# Designing a minibinder against a Eubacterium HTH domain

A helical surface that mixes aliphatic and aromatic side chains with charged ones poses a chemical trade-off: burying nonpolar groups is favorable, but stripping water from their polar neighbors is costly. The target here, an HTH domain-containing protein from Eubacterium, presented such a surface. All structures and binding effects below were inferred by computation, not observed.

Target sequence: MSRYNKIHRILDIFYMGLNDKYFSTQELSYKYNVSKKTVSRDINEIRSFLSEYRDIIGNAEIVYDRKKQKYHMVYYDYSVQSHSSTCDE

Starting binder: SEEFDAILAVIEALVASGGADRVEVEKHGFLLTVRFDPEREIAYVTAERDGRRATGRVPVSEETYRNVAEDPADHFLLGLHYGFFNLIREVLQ

The predicted pose of the binder on its target:
């Protein structure tokens, strides 16, 4: 029996983010049987954690993709792409 | 998923123990361990599968660790989740 109450809801959402899944407040509200407002608070809690723990996690954020109308995690440690190519033209 | 179920199981065991110094679960072929060092204030995390082993550390105050069961310690639990997620990917390679 999977439990999506209180504590486990935030852990489940974070796991989806870590696996590069897209998610919306409507989908999660239905999945966990809670209000969209509750899901928004959960997402903001994870955002707060990501901001606080950058030394461990690196530069990660949960962002909203307007085209898909969903949230997902984005990582910003890839600024090196232009430095490591065949030439830095 | 099997990886998330294993991570959830060790977190649940930790919460149920009230922050015991050592917690270990085996689920879906993963052996997951948390060992707290109160002097250094570090939770050492370990994942093992099929003879492959990976370890990590999650900083945490003793007060937060010992109170994990009474109120959600959401940032520490998220930190544990992240730690185990990376260790599990490492042992699955």
């Amino acid at each position: 029996m999977s439990r999506y109450n209180k504590i486990h809801r935030i852990l489940d959402i974070f796991y989806m983010g870590l696996n590069d899944k897209y998610f919306s407040t409507q989908e999660l509200s239905y999945k966990y049987n809670v209000s969209k407002k509750t899901v928004s608070r959960d997402i903001n809690e994870i955002r707060s954690f990501l901001s606080e723990y950058r030394d461990i996690i690196g530069n990660a954020e949960i962002v909203y993709d307007r085209k898909k109308q969903k949230y997902h995690m984005v990582y910003y440690d890839y600024s090196v792409q232009s430095h490591s190519s065949t030439c830095d033209e | 998923s099997e990886e998330f179920d294993a991570i959830l199981a060790v977190i649940e065991a930790l919460v149920a123990s009230g922050g015991a110094d050592r917690v270990e679960v085996e689920k879906h072929g993963f052996l997951l361990t948390v060992r707290f060092d109160p002097e250094r204030e570090i939770a050492y995390v370990t994942a093992e599968r099929d003879g492959r082993r990976a370890t990590g550390r999650v900083p945490v105050s003793e007060e937060t660790y010992r109170n994990v069961a009474e109120d959600p310690a959401d940032h520490f639990l998220l930190g544990l989740h992240y730690g185990f997620f990376n260790l599990i990917r490492e042992v699955l390679q």

This 93-residue minibinder met the target mainly through its helices 1 and 3. Each variant was made by mutating the template, meaning the best binder design so far.

## S1F/L78V

Binder Ser1 hydrogen-bonded to target Tyr15, while Leu78, on binder helix 3, nestled among target Ile10, Phe14, Ile46 and Phe49. With S1F/L78V, computed binding went down sharply. The variant could not be placed reliably on the target. Valine is shorter and less suited to helices, so it may have underfilled the pocket, but neither mutation was tested alone.

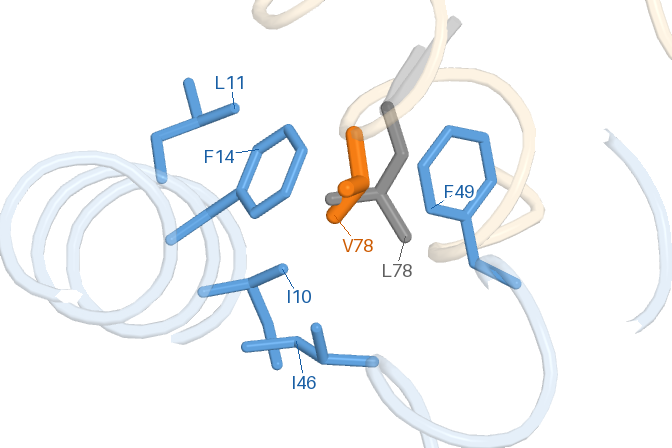
L78V, with the old side chain gray, the new one orange, and target Ile10, Phe14, Ile46 and Phe49 blue. In every panel, a dashed line is a polar contact in that particular model; the text counts only contacts that most of the models share.

## E3I/L8E/L78F

On binder helix 1, Glu3 grazed target Tyr15 and Leu8 lay against target His8; binder Leu78 occupied its nonpolar pocket. E3I/L8E/L78F was a far poorer predicted binder. No dependable binding geometry emerged, so contacts could not explain the loss.

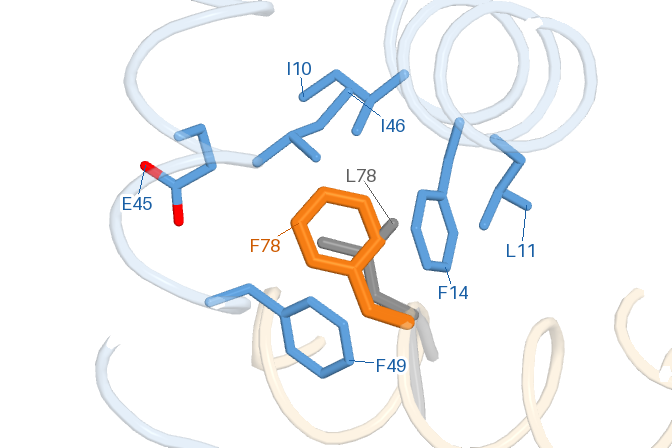
L78F, superimposed on the template's pose, near target Ile10, Phe14 and Phe49.

## H81F

His81, on binder helix 3, touched target Leu11, Phe14 and Tyr15 and hydrogen-bonded to the Leu11 backbone. H81F greatly improved predicted binding and became the template.

Phenylalanine gave up the hydrogen bond but kept those neighbors and reached target Leu18. Elsewhere, binder Glu3 gained a hydrogen bond to target Tyr15. A nonpolar ring probably suited this greasy patch because it costs less to dehydrate than histidine.

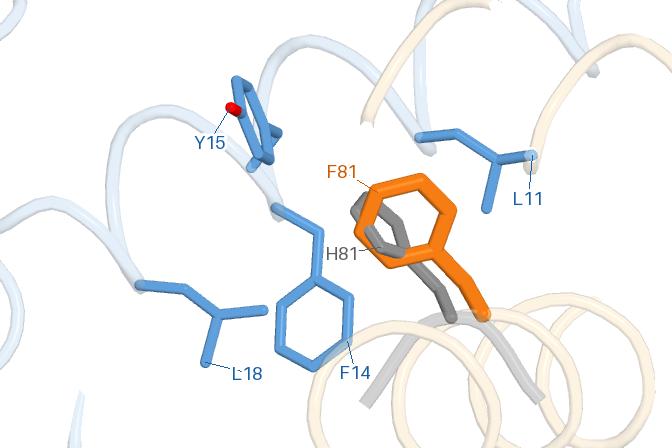
H81F among target Leu11, Phe14, Tyr15 and Leu18.

## S1A/E3K/F4H

Binder Ser1 and Glu3 hydrogen-bonded to target Tyr15, and binder Phe4 covered target His8, Leu11, Asp12 and Tyr15. S1A/E3K/F4H was predicted to be strongly deleterious. Both hydrogen bonds vanished, and the histidine reached only Asp12 and Tyr15. The binder's amino terminus probably lost its grip, though no single mutation could be blamed.

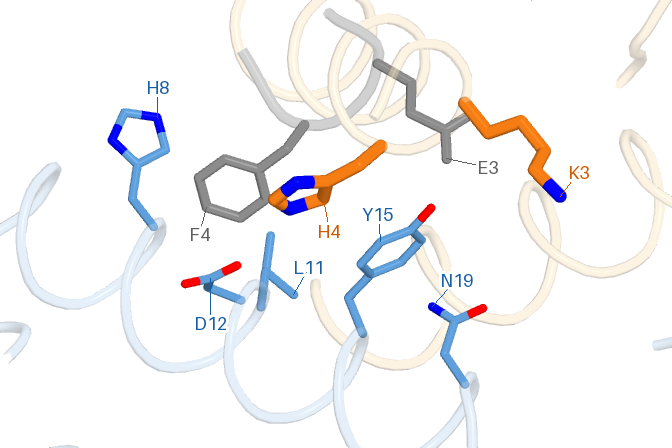
F4H and E3K beside target His8, Leu11, Asp12 and Tyr15.

## E12Q/L78N

Glu12, on binder helix 1, had no lasting target contact, whereas binder Leu78 touched target Phe14, Ile46 and Phe49. E12Q/L78N greatly reduced predicted binding. The arrangement of the complex became uncertain, plausibly because asparagine brought a polar amide to a nonpolar pocket.

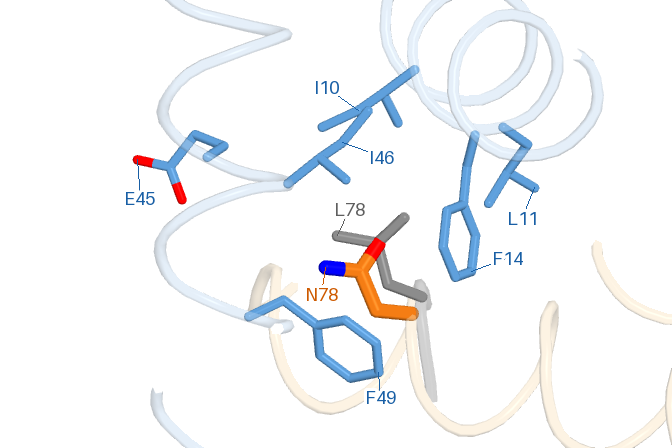
L78N, overlaid on the template's pose, near target Phe14, Ile46 and Phe49.

## E3T/V15I/F85L

Binder Glu3 hydrogen-bonded to target Tyr15, binder Val15 brushed target Ile7, and Phe85, on binder helix 3, rested on target Tyr15 and Leu18. E3T/V15I/F85L was predicted to be roughly neutral and was not kept. Threonine lost the hydrogen bond, isoleucine reached target Tyr4, and leucine retained the old ring's partners. Small gains and losses may have cancelled.

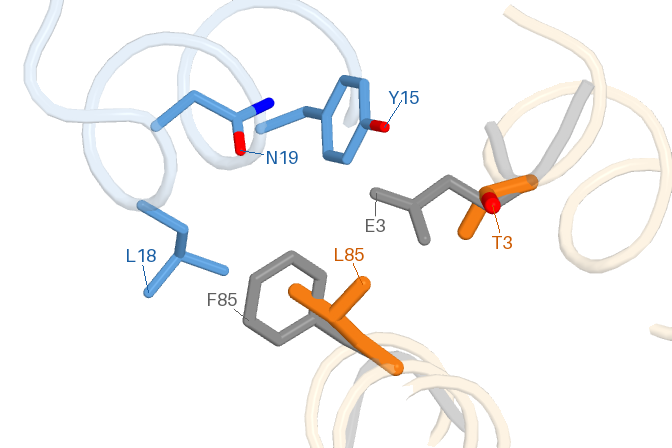
F85L and E3T near target Tyr15, Leu18 and Asn19.

## I11Y

Ile11, on binder helix 1, leaned against target Leu11. I11Y was predicted to diminish binding. Tyrosine found no persistent contact with the target, suggesting that its long, rigid side chain did not fit where a compact aliphatic one had.

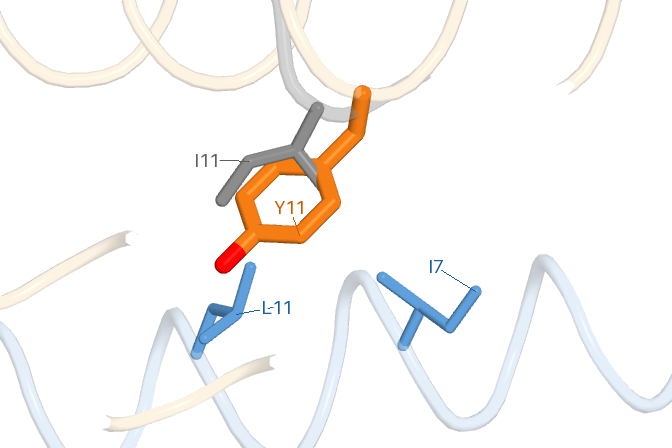
I11Y beside target Ile7 and Leu11.

## F4K/L78Y/Y82E

Binder Phe4 spanned target His8, Leu11, Asp12 and Tyr15. On binder helix 3, Leu78 filled its pocket and Tyr82 met target Phe14, Leu18 and Ile57. Computed binding went down steeply with F4K/L78Y/Y82E.

The binder shifted. Lysine formed a salt bridge with target Asp12 and the new tyrosine hydrogen-bonded to target Glu45, but glutamate kept only Phe14. The added polar interactions apparently could not repay the lost aromatic packing.

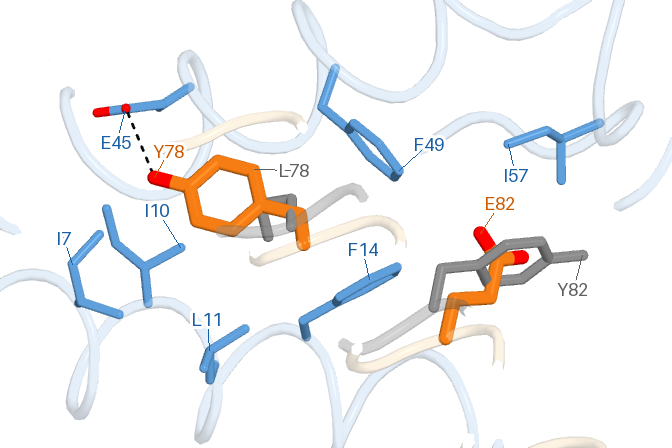
L78Y and Y82E with target Phe14, Glu45, Phe49 and Ile57.

## H75A/F81E

His75, on binder helix 3, hydrogen-bonded to target Ser48, Glu52 and the Phe49 backbone, and touched Tyr53. Binder Phe81 contacted target Leu11, Phe14, Tyr15 and Leu18. H75A/F81E was a much poorer predicted binder. Alanine retained only Tyr53, and glutamate only Leu11 and Phe14. Lost contact and a charge in nonpolar surroundings could both have contributed.

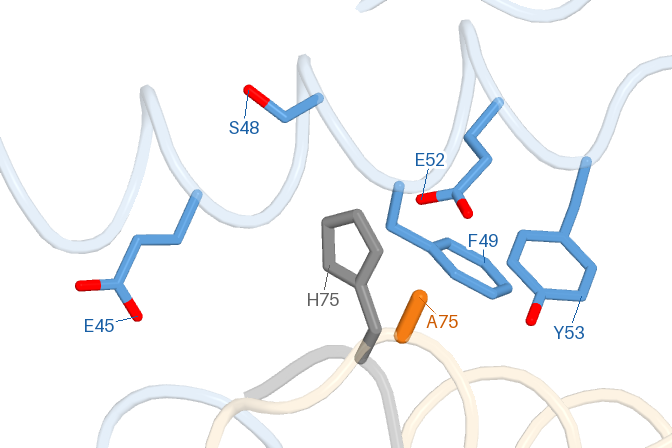
H75A near target Ser48, Phe49, Glu52 and Tyr53.

## F4L/L78F/F81L

Binder Phe4 and Phe81 both pressed on target Leu11 and Tyr15, while binder Leu78 met target Phe14, Ile46 and Phe49. F4L/L78F/F81L was predicted to diminish binding greatly. Binder Leu4 missed target His8 and Leu11, and binder Leu81 missed target Leu18, although the new phenylalanine touched more of its pocket. All three positions stayed hydrophobic, so shape probably mattered too.

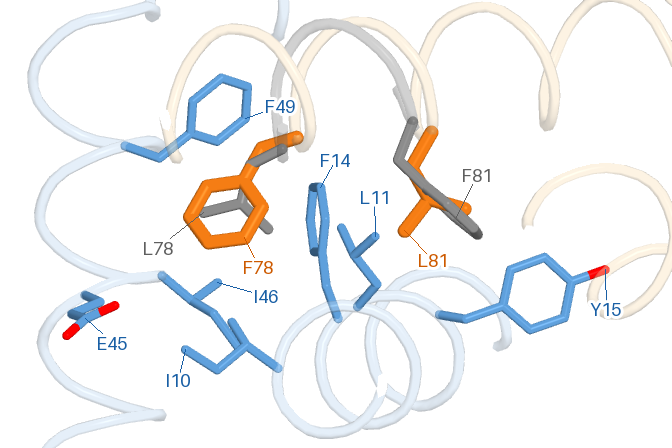
L78F and F81L among target Leu11, Phe14, Tyr15 and Phe49.

## H75F/G79R/F85Y

Along binder helix 3, His75 made its hydrogen bonds around target Ser48 and Glu52, Gly79 scarcely reached target Phe49, and Phe85 lay on target Tyr15 and Leu18. Computed binding went up with H75F/G79R/F85Y, which became the template.

Binder Phe75 kept the histidine's neighbors without its hydrogen bonds. The arginine lay against target Phe49 and Tyr53, and the new tyrosine hydrogen-bonded to the target Leu18 backbone. Fuller coverage of the target's aromatic rings may have helped, but the contributions were not separated.

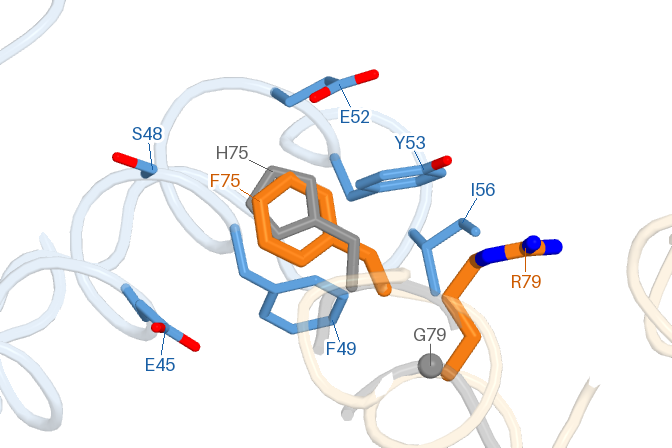
H75F and G79R beside target Ser48, Phe49, Glu52 and Tyr53.

## E3D/F75Y/L77Y

Binder Glu3 hydrogen-bonded to target Tyr15, binder Phe75 covered target Ser48, Phe49, Glu52 and Tyr53, and binder Leu77 touched target Ile7. E3D/F75Y/L77Y left predicted binding essentially unchanged, and the template stood.

Aspartate preserved the hydrogen bond, and binder Tyr75 exchanged target Glu52 for Glu45. Binder Tyr77 added target Ile10, Leu11 and a hydrogen bond to Glu45, while binder Ile11 lost its contact, perhaps offsetting those additions.

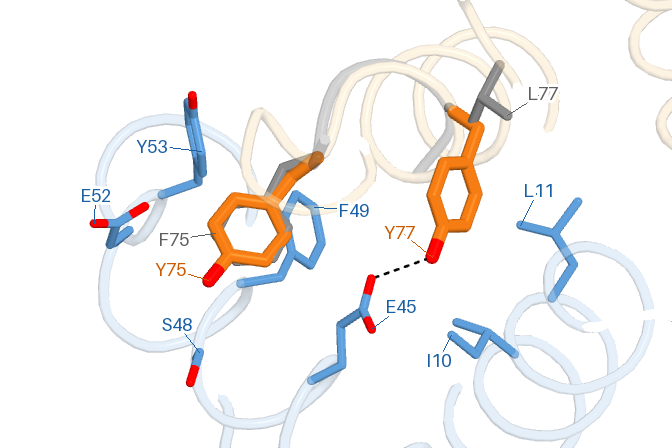
F75Y and L77Y near target Ile10, Glu45, Phe49 and Tyr53.

## I11V

Binder Ile11 sat against target Leu11. I11V was predicted to be about neutral and was not carried forward. Valine maintained the contact, suggesting that isoleucine's extra carbon contributed little.

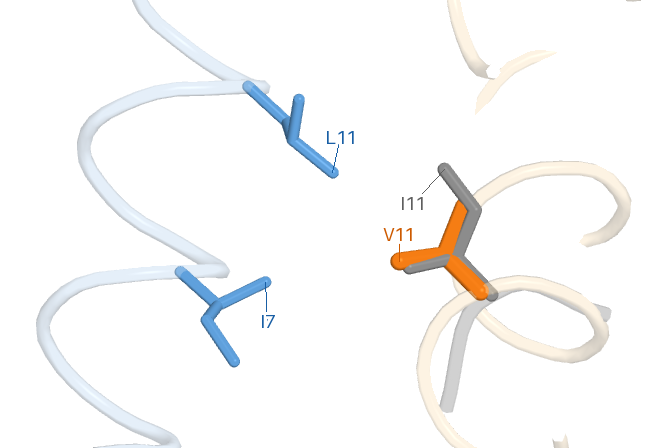
I11V next to target Ile7 and Leu11.

## E12L/D71P

Neither Glu12 on binder helix 1 nor Asp71 at the start of binder helix 3 consistently touched the target. E12L/D71P was a better predicted binder and became the template.

Leucine settled against target Tyr4 and Ile7, and proline against target Arg3. Binder Asp74 gained a salt bridge to that arginine, and the binder Ala16 backbone hydrogen-bonded to target Tyr4. The wider interface probably helped, and proline may have steadied the helix's first turn, though neither mutation could be credited alone.

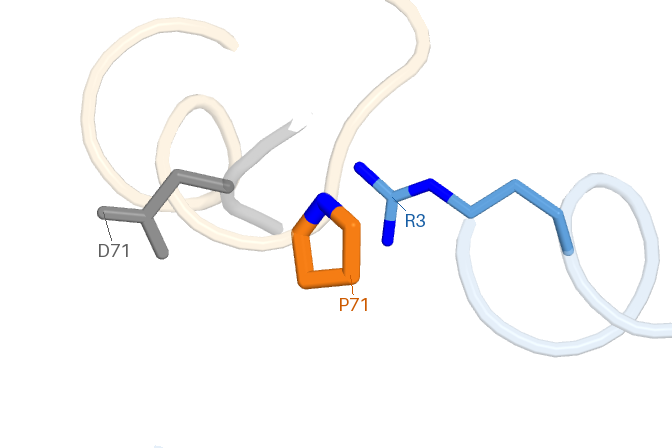
D71P beside target Arg3.

## F4M/L12I/A69F

Binder Phe4 covered target His8, Leu11, Asp12 and Tyr15, and binder Leu12 met target Tyr4 and Ile7. Ala69, in a binder loop, hydrogen-bonded through its backbone to target Arg3. Predicted binding was severely reduced by F4M/L12I/A69F. The binder moved, and none of the new residues held a stable contact. Which mutation caused the rearrangement remained unclear.

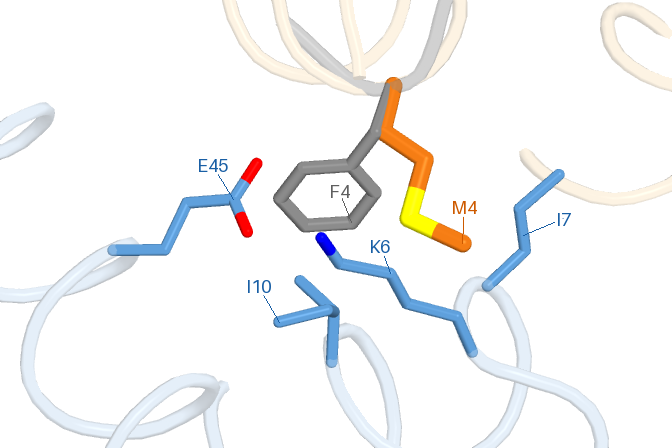
F4M, with the template superimposed on the new pose, near target Lys6, Ile7, Ile10 and Glu45.

## E3D/F84Y

Binder Glu3 hydrogen-bonded to target Tyr15, while Phe84, on binder helix 3, had no regular target partner. With E3D/F84Y, computed binding stayed about level, and the template was retained. Aspartate kept the bond and the new tyrosine remained unengaged, which probably explained the indifference.

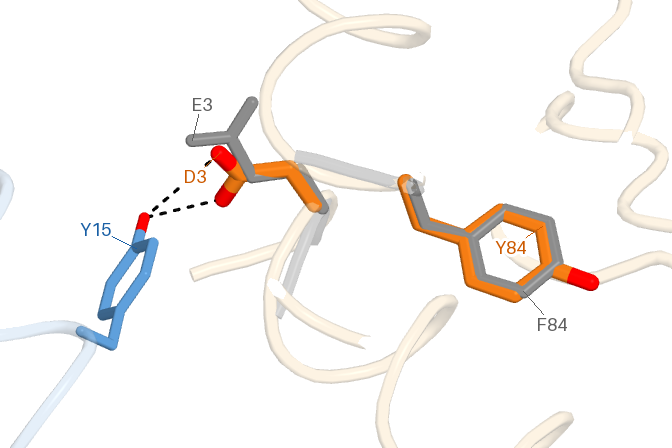
E3D and F84Y with target Tyr15.

## I11L/F81M/Y85H

Binder Ile11 touched target Leu11, binder Phe81 met target Leu11, Phe14 and Tyr15, and binder Tyr85 covered target Tyr15 and Leu18. I11L/F81M/Y85H was predicted to be approximately neutral and was not adopted. Each replacement kept those partners. Flexible, nonpolar methionine apparently stood in for the ring at position 81, at least in this combination.

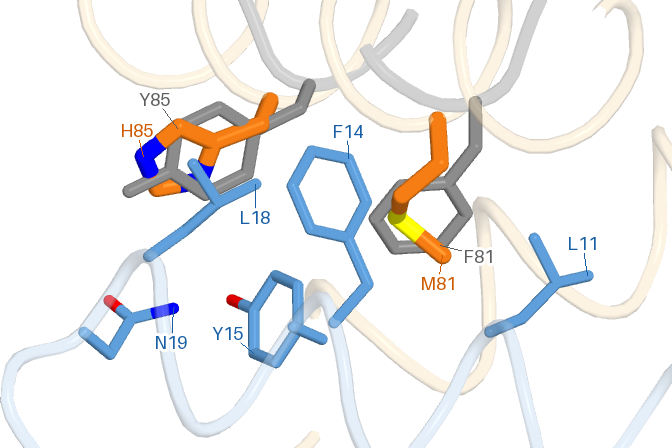
F81M and Y85H among target Leu11, Phe14, Tyr15 and Leu18.

## The resulting design

The best design carried E12L/D71P/H75F/G79R/H81F/F85Y. It was a far better predicted binder than the starting design, and its interface was modelled with confidence.

Final sequence: SEEFDAILAVILALVASGGADRVEVEKHGFLLTVRFDPEREIAYVTAERDGRRATGRVPVSEETYRNVAEPPADFFLLRLFYGFYNLIREVLQ

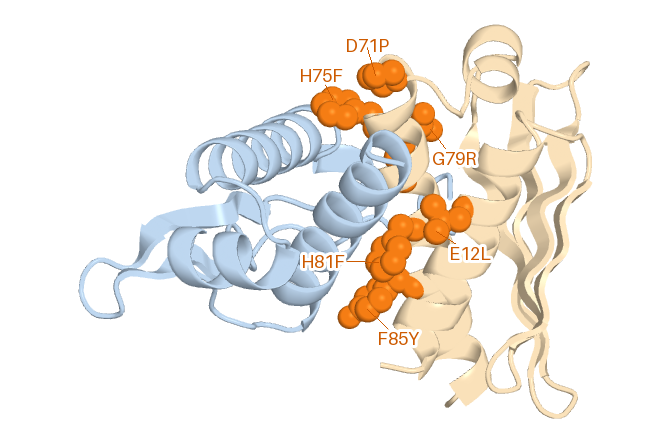
The whole final complex, with the target pale blue, the binder pale orange, and side chains that differ from the start as orange spheres.

## What this target wants from a binder

The predictions favored a largely nonpolar face on binder helix 3, laid across target Leu11, Phe14, Tyr15, Leu18 and Phe49. The clearest preference was phenylalanine over histidine at binder position 81, with methionine tolerated. Binder Leu78 and, on helix 1, Phe4 appeared to be anchors: every variant replacing either was a far poorer predicted binder, although each carried other mutations. Binder Tyr82 also seemed worth keeping, on thinner evidence.

Around this core, the predictions favored binder Phe75, Arg79 and Tyr85 as a group, and Leu12 with Pro71 to reach target Arg3, Tyr4 and Ile7. Binder position 11 suited an aliphatic side chain, while positions 3 and 85 accepted several kinds.

The models argued against tyrosine at binder position 11 and, less directly, against charges at 4, 81 or 82, alanine at 75, and smaller, polar or aromatic residues at 78. New hydrogen bonds or salt bridges did not rescue predicted binding when the nonpolar packing was disrupted.